# Mutations in a minibinder against a TonB C-terminal domain-containing protein

The target is a TonB C-terminal domain-containing protein from Myxococcota.

Target sequence: MPSPKIALALGVLLSALASADASRAAAQEDGGFDRSAASSALSSVDLAKCKNPKAARGEGHVLVRFAPSGSASEAVVDKGPMVGTPVAKCIAGQYKKAKVPAFKGQPVQVGKTFHFD

Starting binder sequence: MTPEEIAEEFFKNLKRALRESPPKNLPKDVEKEIRKLAKKLKFTKDEIDQQLTAMRLLIAEGQFEQLIKTLKQATKNKIEEMKQ

Computed backbone of the complex, before any changes:
Amino acid sequence: MPSPKIALALGVLLSALASADASRAAAQEDGGFDRSAASSALSSVDLAKCKNPKAARGEGHVLVRFAPSGSASEAVVDKGPMVGTPVAKCIAGQYKKAKVPAFKGQPVQVGKTFHFD
Amino acid sequence: MTPEEIAEEFFKNLKRALRESPPKNLPKDVEKEIRKLAKKLKFTKDEIDQQLTAMRLLIAEGQFEQLIKTLKQATKNKIEEMKQ
Repeated sequence: MPSPKIALALGVLLSALASADASRAAAQEDGGFDRSAASSALSSVDLAKCKNPKAARGEGHVLVRFAPSGSASEAVVDKGPMVGTPVAKCIAGQYKKAKVPAFKGQPVQVGKTFHFD
Repeated sequence: MTPEEIAEEFFKNLKRALRESPPKNLPKDVEKEIRKLAKKLKFTKDEIDQQLTAMRLLIAEGQFEQLIKTLKQATKNKIEEMKQ
């Protein structure tokens, strides 16, 4: 049986998020971000390096944040059976290699559904 | 109460709290406290980094229901790992 202490501590961890400062930012232009280029770049990502017999399989979703330079600054698998596991880290790492043409303004986030077998 | 049941009740309360006072970003001091607590609970650096990234990106989109689902899935996977 997992310890009740661990379940409680996960709950406390999530409570800290609820105390976060709530502020509203003005709407911002994305500065010519090319969504078609982003879609193509994310569709070209190869996940073969992440395959292993013990990894959770199935449909997942990745969020990628592109910096104005055109490079992906952050990526995370946010949906799917592999969320929070080592294979999800590997998958996010492959998507983090995606590049788009440089743009102006704030970073832009893009999502992509993938299938992992 | 099982750990799964305790976690479910806590996520229900967190969902309500996020709906009532939605954040626009993940403050650095909150992130530091989450990292400190998760280390004490034997989460690995990679596990913590993944969840903090998910929090930052999902909060930025205002997707608080999805954030809860994402964290629940990661918690489920961690609990299952520890049972093995």

Every structure and binding effect described here is predicted by computation rather than measured.

## Helix 3 and the N-terminal helices

P23L+T53Y is predicted to impair binding severely. In the parent sequence, binder Pro23 grazes target Leu17, Ala20 and Ala22, while Thr53 in binder helix 3 rests on target strand residues Glu74 and Val76. The variant has no reliably modelled pose. Tyrosine may be too large for the space over the strand, but either mutation could be responsible.

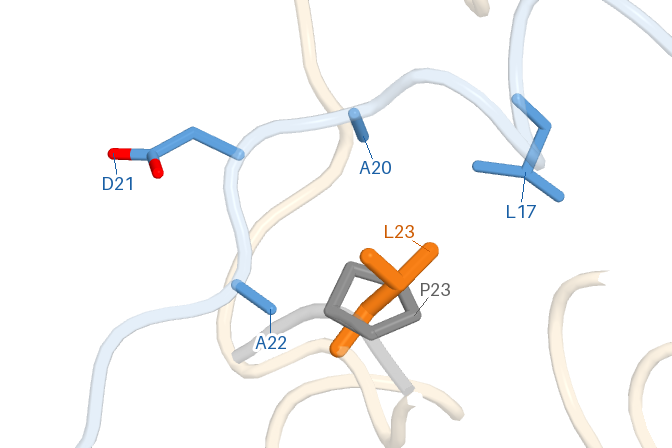
P23L overlaid on the parent pose, with the old side chain gray, the new one orange and target Leu17, Ala20, Asp21 and Ala22 blue. Each close-up shows one of several predicted models, with close polar atoms joined by dashes; the text follows the consensus of the predictions, so the two can differ.

L58E+I79L leaves predicted affinity about the same and is not kept. Binder Leu58 packs against target Leu63, whereas glutamate gives up that contact and lies near the like charge of target Asp78. The pose shifts, and binder helix 2 loses contact with target Ala16, Ala20 and Ser23. Binder position 79 has no lasting contact in either form. The contacts do not explain why these changes cost so little.

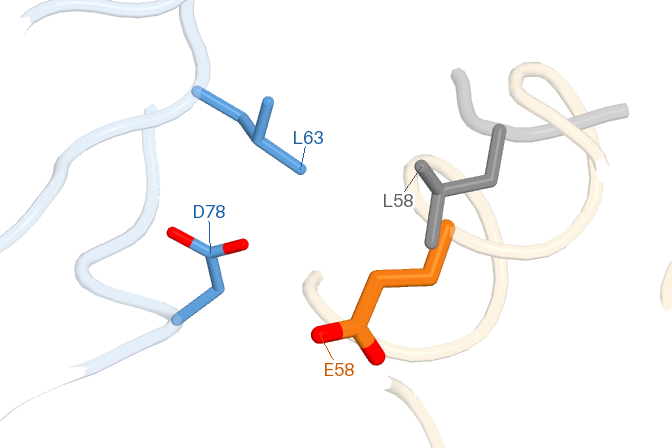
L58E beside target Leu63 and Asp78.

Predicted affinity is lower for L14Q+L18F. In binder helix 1, Gln14 keeps the original contact with target Leu14 and adds Ser15, while Phe18 turns a glancing contact with target Leu17 into packing on Leu17 and Ala18. Contacts also form with target Pro4 and Ile6, but binder helix 2 loses those with target Val12, Ala16 and Ala20. These losses, or a polar amide placed against leucine, may outweigh the gains.

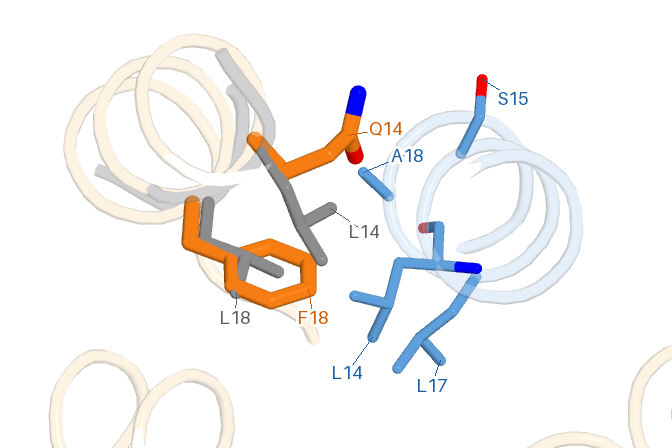
L14Q+L18F with target Leu14, Ser15, Leu17 and Ala18.

## Helices 3 and 4 against the target strands and loop

Q50F+L58M lowers predicted affinity sharply. Binder Gln50 lies against target Gly84 and Lys89 and hydrogen-bonds to the backbone of target Thr85, while binder Leu58 contacts target Leu63. The variant cannot be placed with confidence. Phenylalanine is bulky and cannot form that hydrogen bond, a plausible cause, although L58M may contribute.

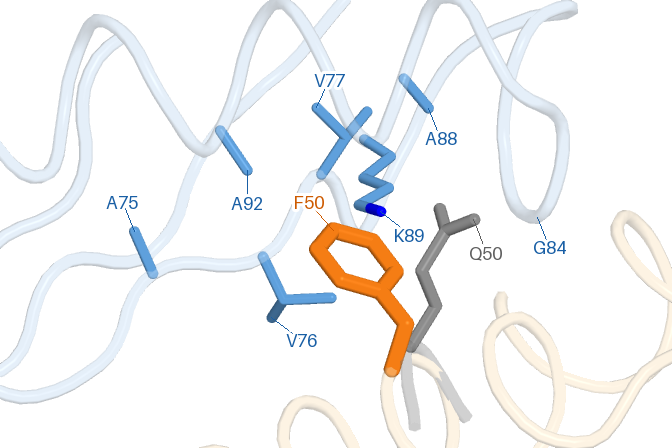
Q50F superimposed on the parent pose, among target residues including Val76, Gly84, Ala88 and Lys89.

F43M+L58H is predicted to improve binding and becomes the parent sequence. Binder His58 retains leucine's packing on target Leu63 and also reaches target Asp78, forming a hydrogen bond. Binder loop position 43 has no persistent contact before or after. The pose shifts, and helix 2 loses contact with target Ala16, Ala20 and Ser23. Histidine probably suits this mixed site because its ring can both pack against a nonpolar side chain and donate a hydrogen bond to a carboxylate, but its effect is not separated from that of F43M.

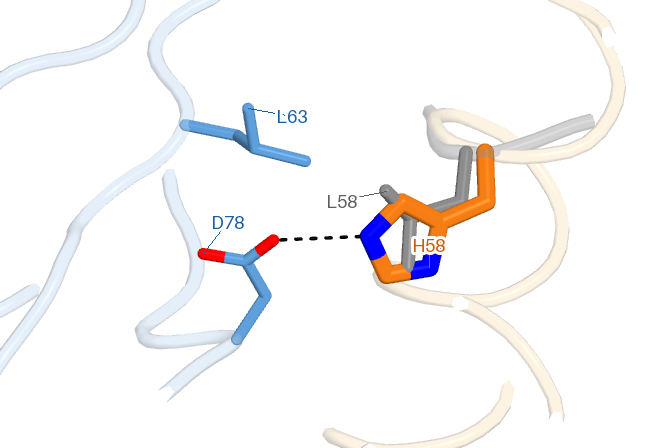
L58H with target Leu63 and Asp78.

D49E+K69E has essentially no effect on predicted binding, so the parent sequence stands. Although the pose shifts, neither binder position, in helices 3 and 4 respectively, engages the target steadily before or after. This may be why even a charge reversal is tolerated.

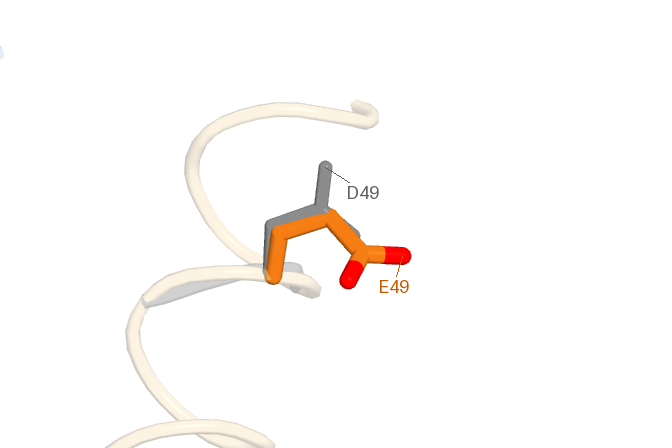
D49E with the earlier binder laid onto the new pose and no target residue near enough to draw.

With Q50Y+T70W, predicted affinity is far lower. The mutations replace binder Gln50, which hydrogen-bonds to the target backbone at Thr85, and binder Thr70, which packs on target Asp78 and bonds to its backbone. No dependable pose emerges. Polar side chains that approach the main chain this closely probably leave little room for aromatic rings, though the loss cannot be assigned to either position.

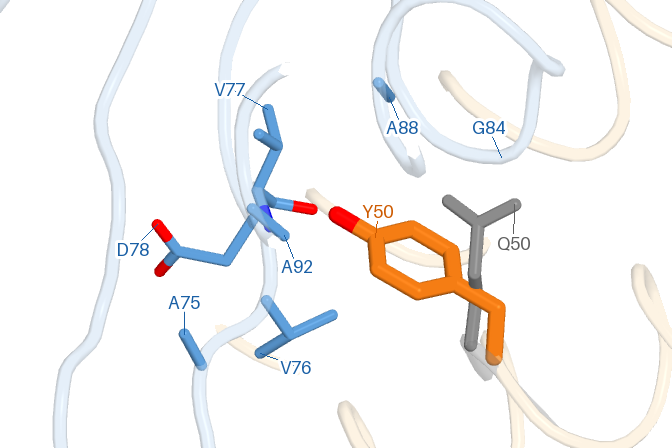
Q50Y overlaid on the parent pose, near target residues including Val76, Asp78, Gly84 and Ala88.

Q50N+L57A is predicted to impair binding greatly. Binder Leu57 packs across target Leu63, Arg65 and Gln109, with a backbone hydrogen bond to Gln109, and alanine would remove much of that packing surface. Asparagine keeps the amide of binder Gln50 but is one carbon shorter and may not reach target Thr85. Both explanations are tentative, since the variant's placement is uncertain.

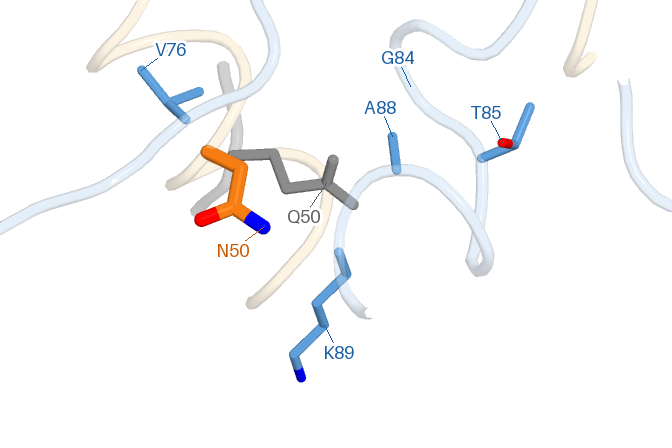
Q50N with target Val76, Gly84, Thr85, Ala88 and Lys89.

Q51T+T53K gives much lower predicted affinity. Binder Lys53 keeps threonine's contact with target Val76 but loses Glu74, despite their opposite charges, and binder position 51 remains marginal near target Gly84. The pose shifts, bringing binder Glu47 onto target Gly84, Thr85 and Pro86. Binder Gln50 loses its packing on target Gly84 and its bond to Thr85, and the salt bridge from binder Arg56 to target Glu74 breaks. One interpretation is that the long lysine displaces helix 3, although Q51T is not tested alone.

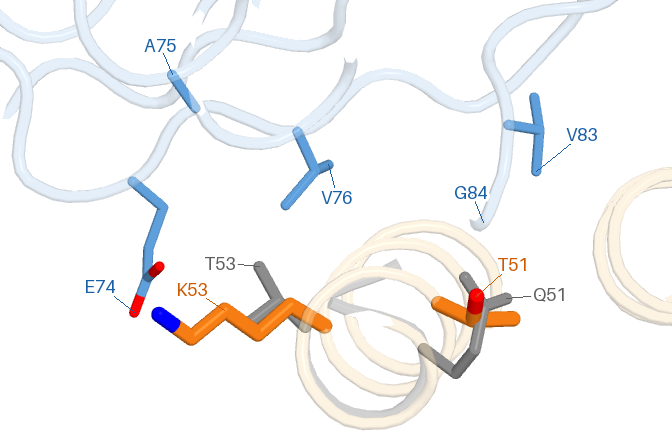
Q51T+T53K with target Glu74, Ala75, Val76, Val83 and Gly84.

For D46A+T70D, a large loss of binding is predicted. In the parent sequence, binder Asp46 forms a salt bridge with target Lys89, and binder Thr70 sits against target Asp78. The variant yields no trustworthy pose. Alanine cannot form the salt bridge, and aspartate at position 70 would bring two negative charges together, so either mutation could contribute.

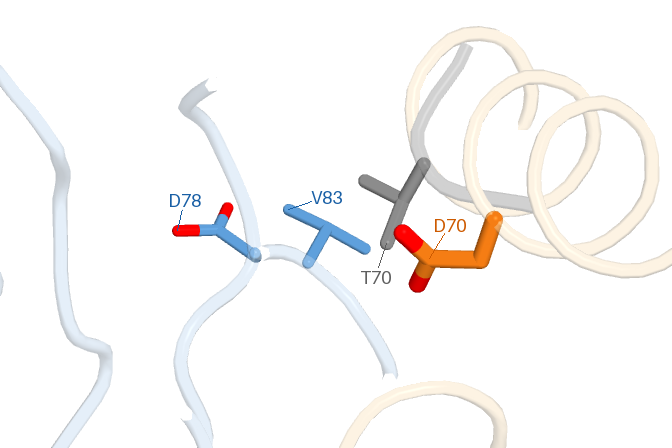
T70D laid onto the parent pose, with target Asp78 and Val83.

## The interface rim and neighboring positions

Predicted affinity is about unchanged by D46G+E47Q, which is not carried forward. Binder Gly46 loses the salt bridge and only brushes target Lys89, while binder position 47 stays in faint contact with target Gly84. The salt bridge thus appears dispensable, which suggests, without proving it, that T70D is the more damaging mutation in the preceding variant.

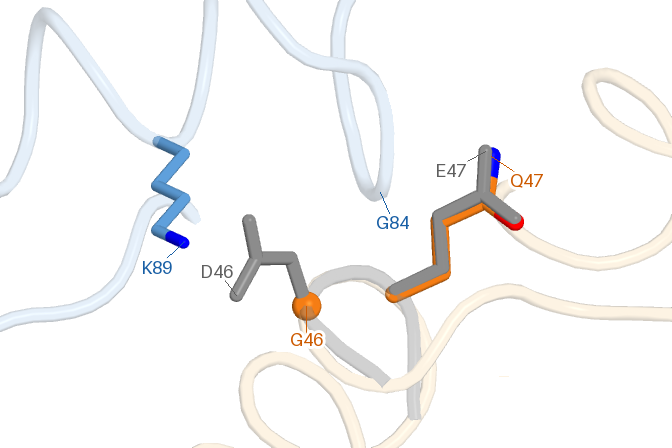
D46G+E47Q beside target Gly84 and Lys89.

E47D+N77Y is predicted to bind about as well as the parent sequence, which is retained. Binder Asn77 hydrogen-bonds to the target backbone at Pro81 and Val83 and packs on Thr85, whereas tyrosine simply packs on target Gly84 and Thr85. Binder Gln50 leaves target Gly84 and moves its backbone bond from Thr85 to Lys89, and binder Gln73 gains a bond to the backbone of target Gly80. Binder position 47 remains peripheral. The new contacts may offset those lost.

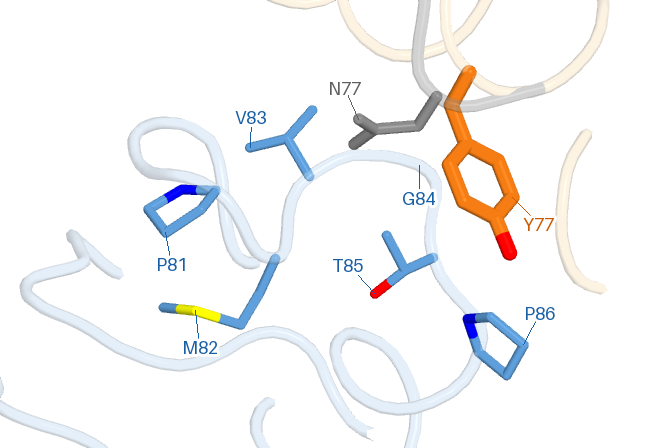
N77Y with target residues Pro81 through Pro86.

Predicted affinity is higher for P27E+D49E, which becomes the parent sequence. Neither binder position holds a steady target contact before or after, and binder Gln66 loses its hydrogen bond to the backbone of target Asp78. The contacts do not account for the gain. D49E also appears in a neutral variant with K69E, but that pairing isolates neither of the present mutations.

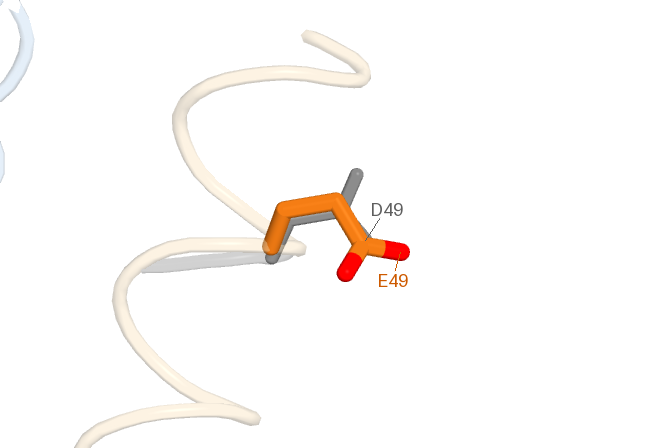
D49E, with no target residue close enough to be shown.

Q51Y+T53V makes no appreciable difference to predicted binding and is set aside. Binder Val53 packs on target Glu74 and Val76 as threonine does. Binder position 51 loses its slight contact with target Gly84, whose backbone gains a hydrogen bond from binder Gln50. Valine and threonine share a compact, branched shape, so size may matter more at position 53 than the hydroxyl group, consistent with the poor predictions for the tyrosine and lysine variants.

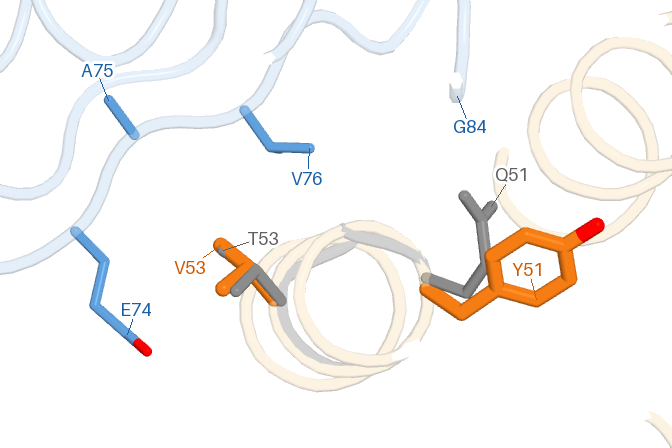
Q51Y+T53V with target Glu74, Ala75, Val76 and Gly84.

With Q51Y+Q66E, predicted affinity stays about level, and the parent sequence is unchanged. Binder Glu66 converts glutamine's packing on target Lys79 into a salt bridge. Binder Tyr51 again lacks a stable contact, and binder Gln50 again bonds to the backbone of target Gly84. The new charge pair may only just repay the cost of displacing water from its charged groups.

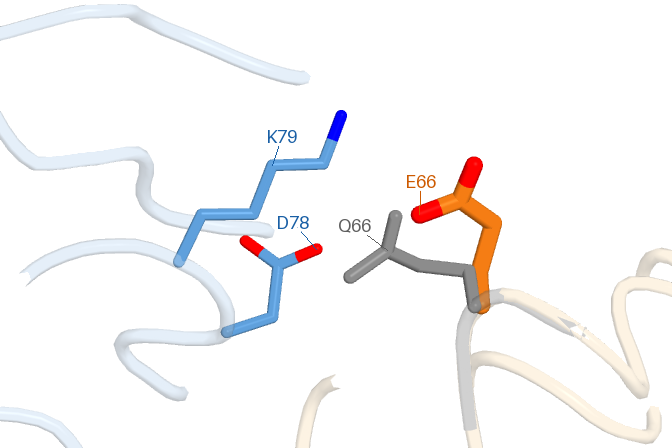
Q66E next to target Asp78 and Lys79.

Q51V+Q66N is predicted to be neutral for binding and is not adopted. Binder Val51 loses the faint contact with target Gly84, and the shorter binder Asn66 scarcely reaches target Lys79. Binder Gln73 gains packing on target Gly80, while binder Ala74 loses it on target Val83. Since neither a salt bridge nor a looser contact noticeably changes the prediction, position 66 seems to contribute little.

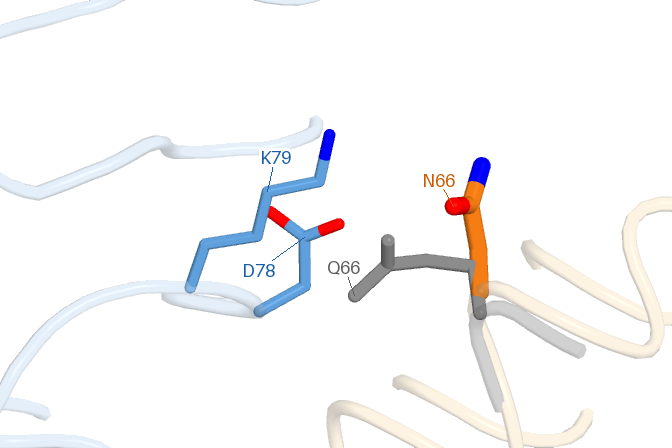
Q66N next to target Asp78 and Lys79.

## The interface as a whole

The best design carries P27E+F43M+D49E+L58H. Its predicted affinity is far higher than that of the starting binder, and its interface, formed by helices 3 and 4, is modelled with confidence.

Final binder sequence: MTPEEIAEEFFKNLKRALRESPPKNLEKDVEKEIRKLAKKLKMTKDEIEQQLTAMRLHIAEGQFEQLIKTLKQATKNKIEEMKQ

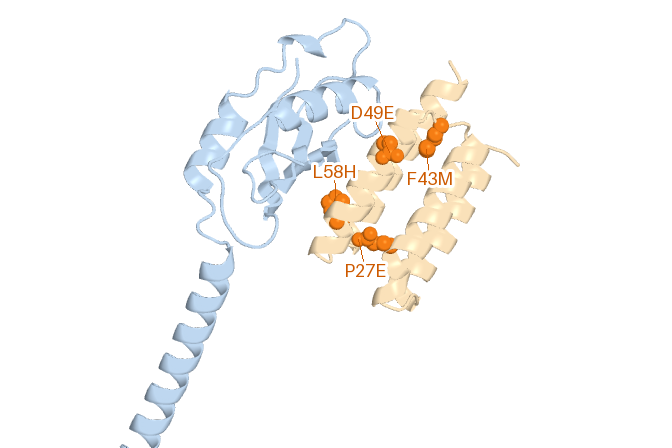
The final complex, with the target pale blue, the binder pale orange and side chains that differ from the start as orange spheres.

The predictions favor a binder that covers the target strands around Leu63 and Glu74 to Asp78 and hydrogen-bonds to the loop backbone between Pro81 and Thr85. Because the mutations come in pairs, preferences at single positions are inferences. On binder helix 3, they favor glutamine at 50 to reach the target backbone, compact threonine or valine at 53 over target Val76, leucine at 57 for broad packing, and histidine at 58 between target Leu63 and Asp78. Binder Arg56, never mutated, pairs with target Glu74. On helix 4, small, uncharged Thr70 suits target Asp78, while either asparagine or tyrosine at 77 can meet the loop.

Binder positions 46, 47, 51 and 66 accept some variation, and salt bridges to target Lys79 or Lys89 appear to add little. The predictions disfavor variants with an aromatic or shortened side chain at 50, a large one at 53, alanine at 57, a bulky or acidic one at 70, or glutamine at 14 together with phenylalanine at 18.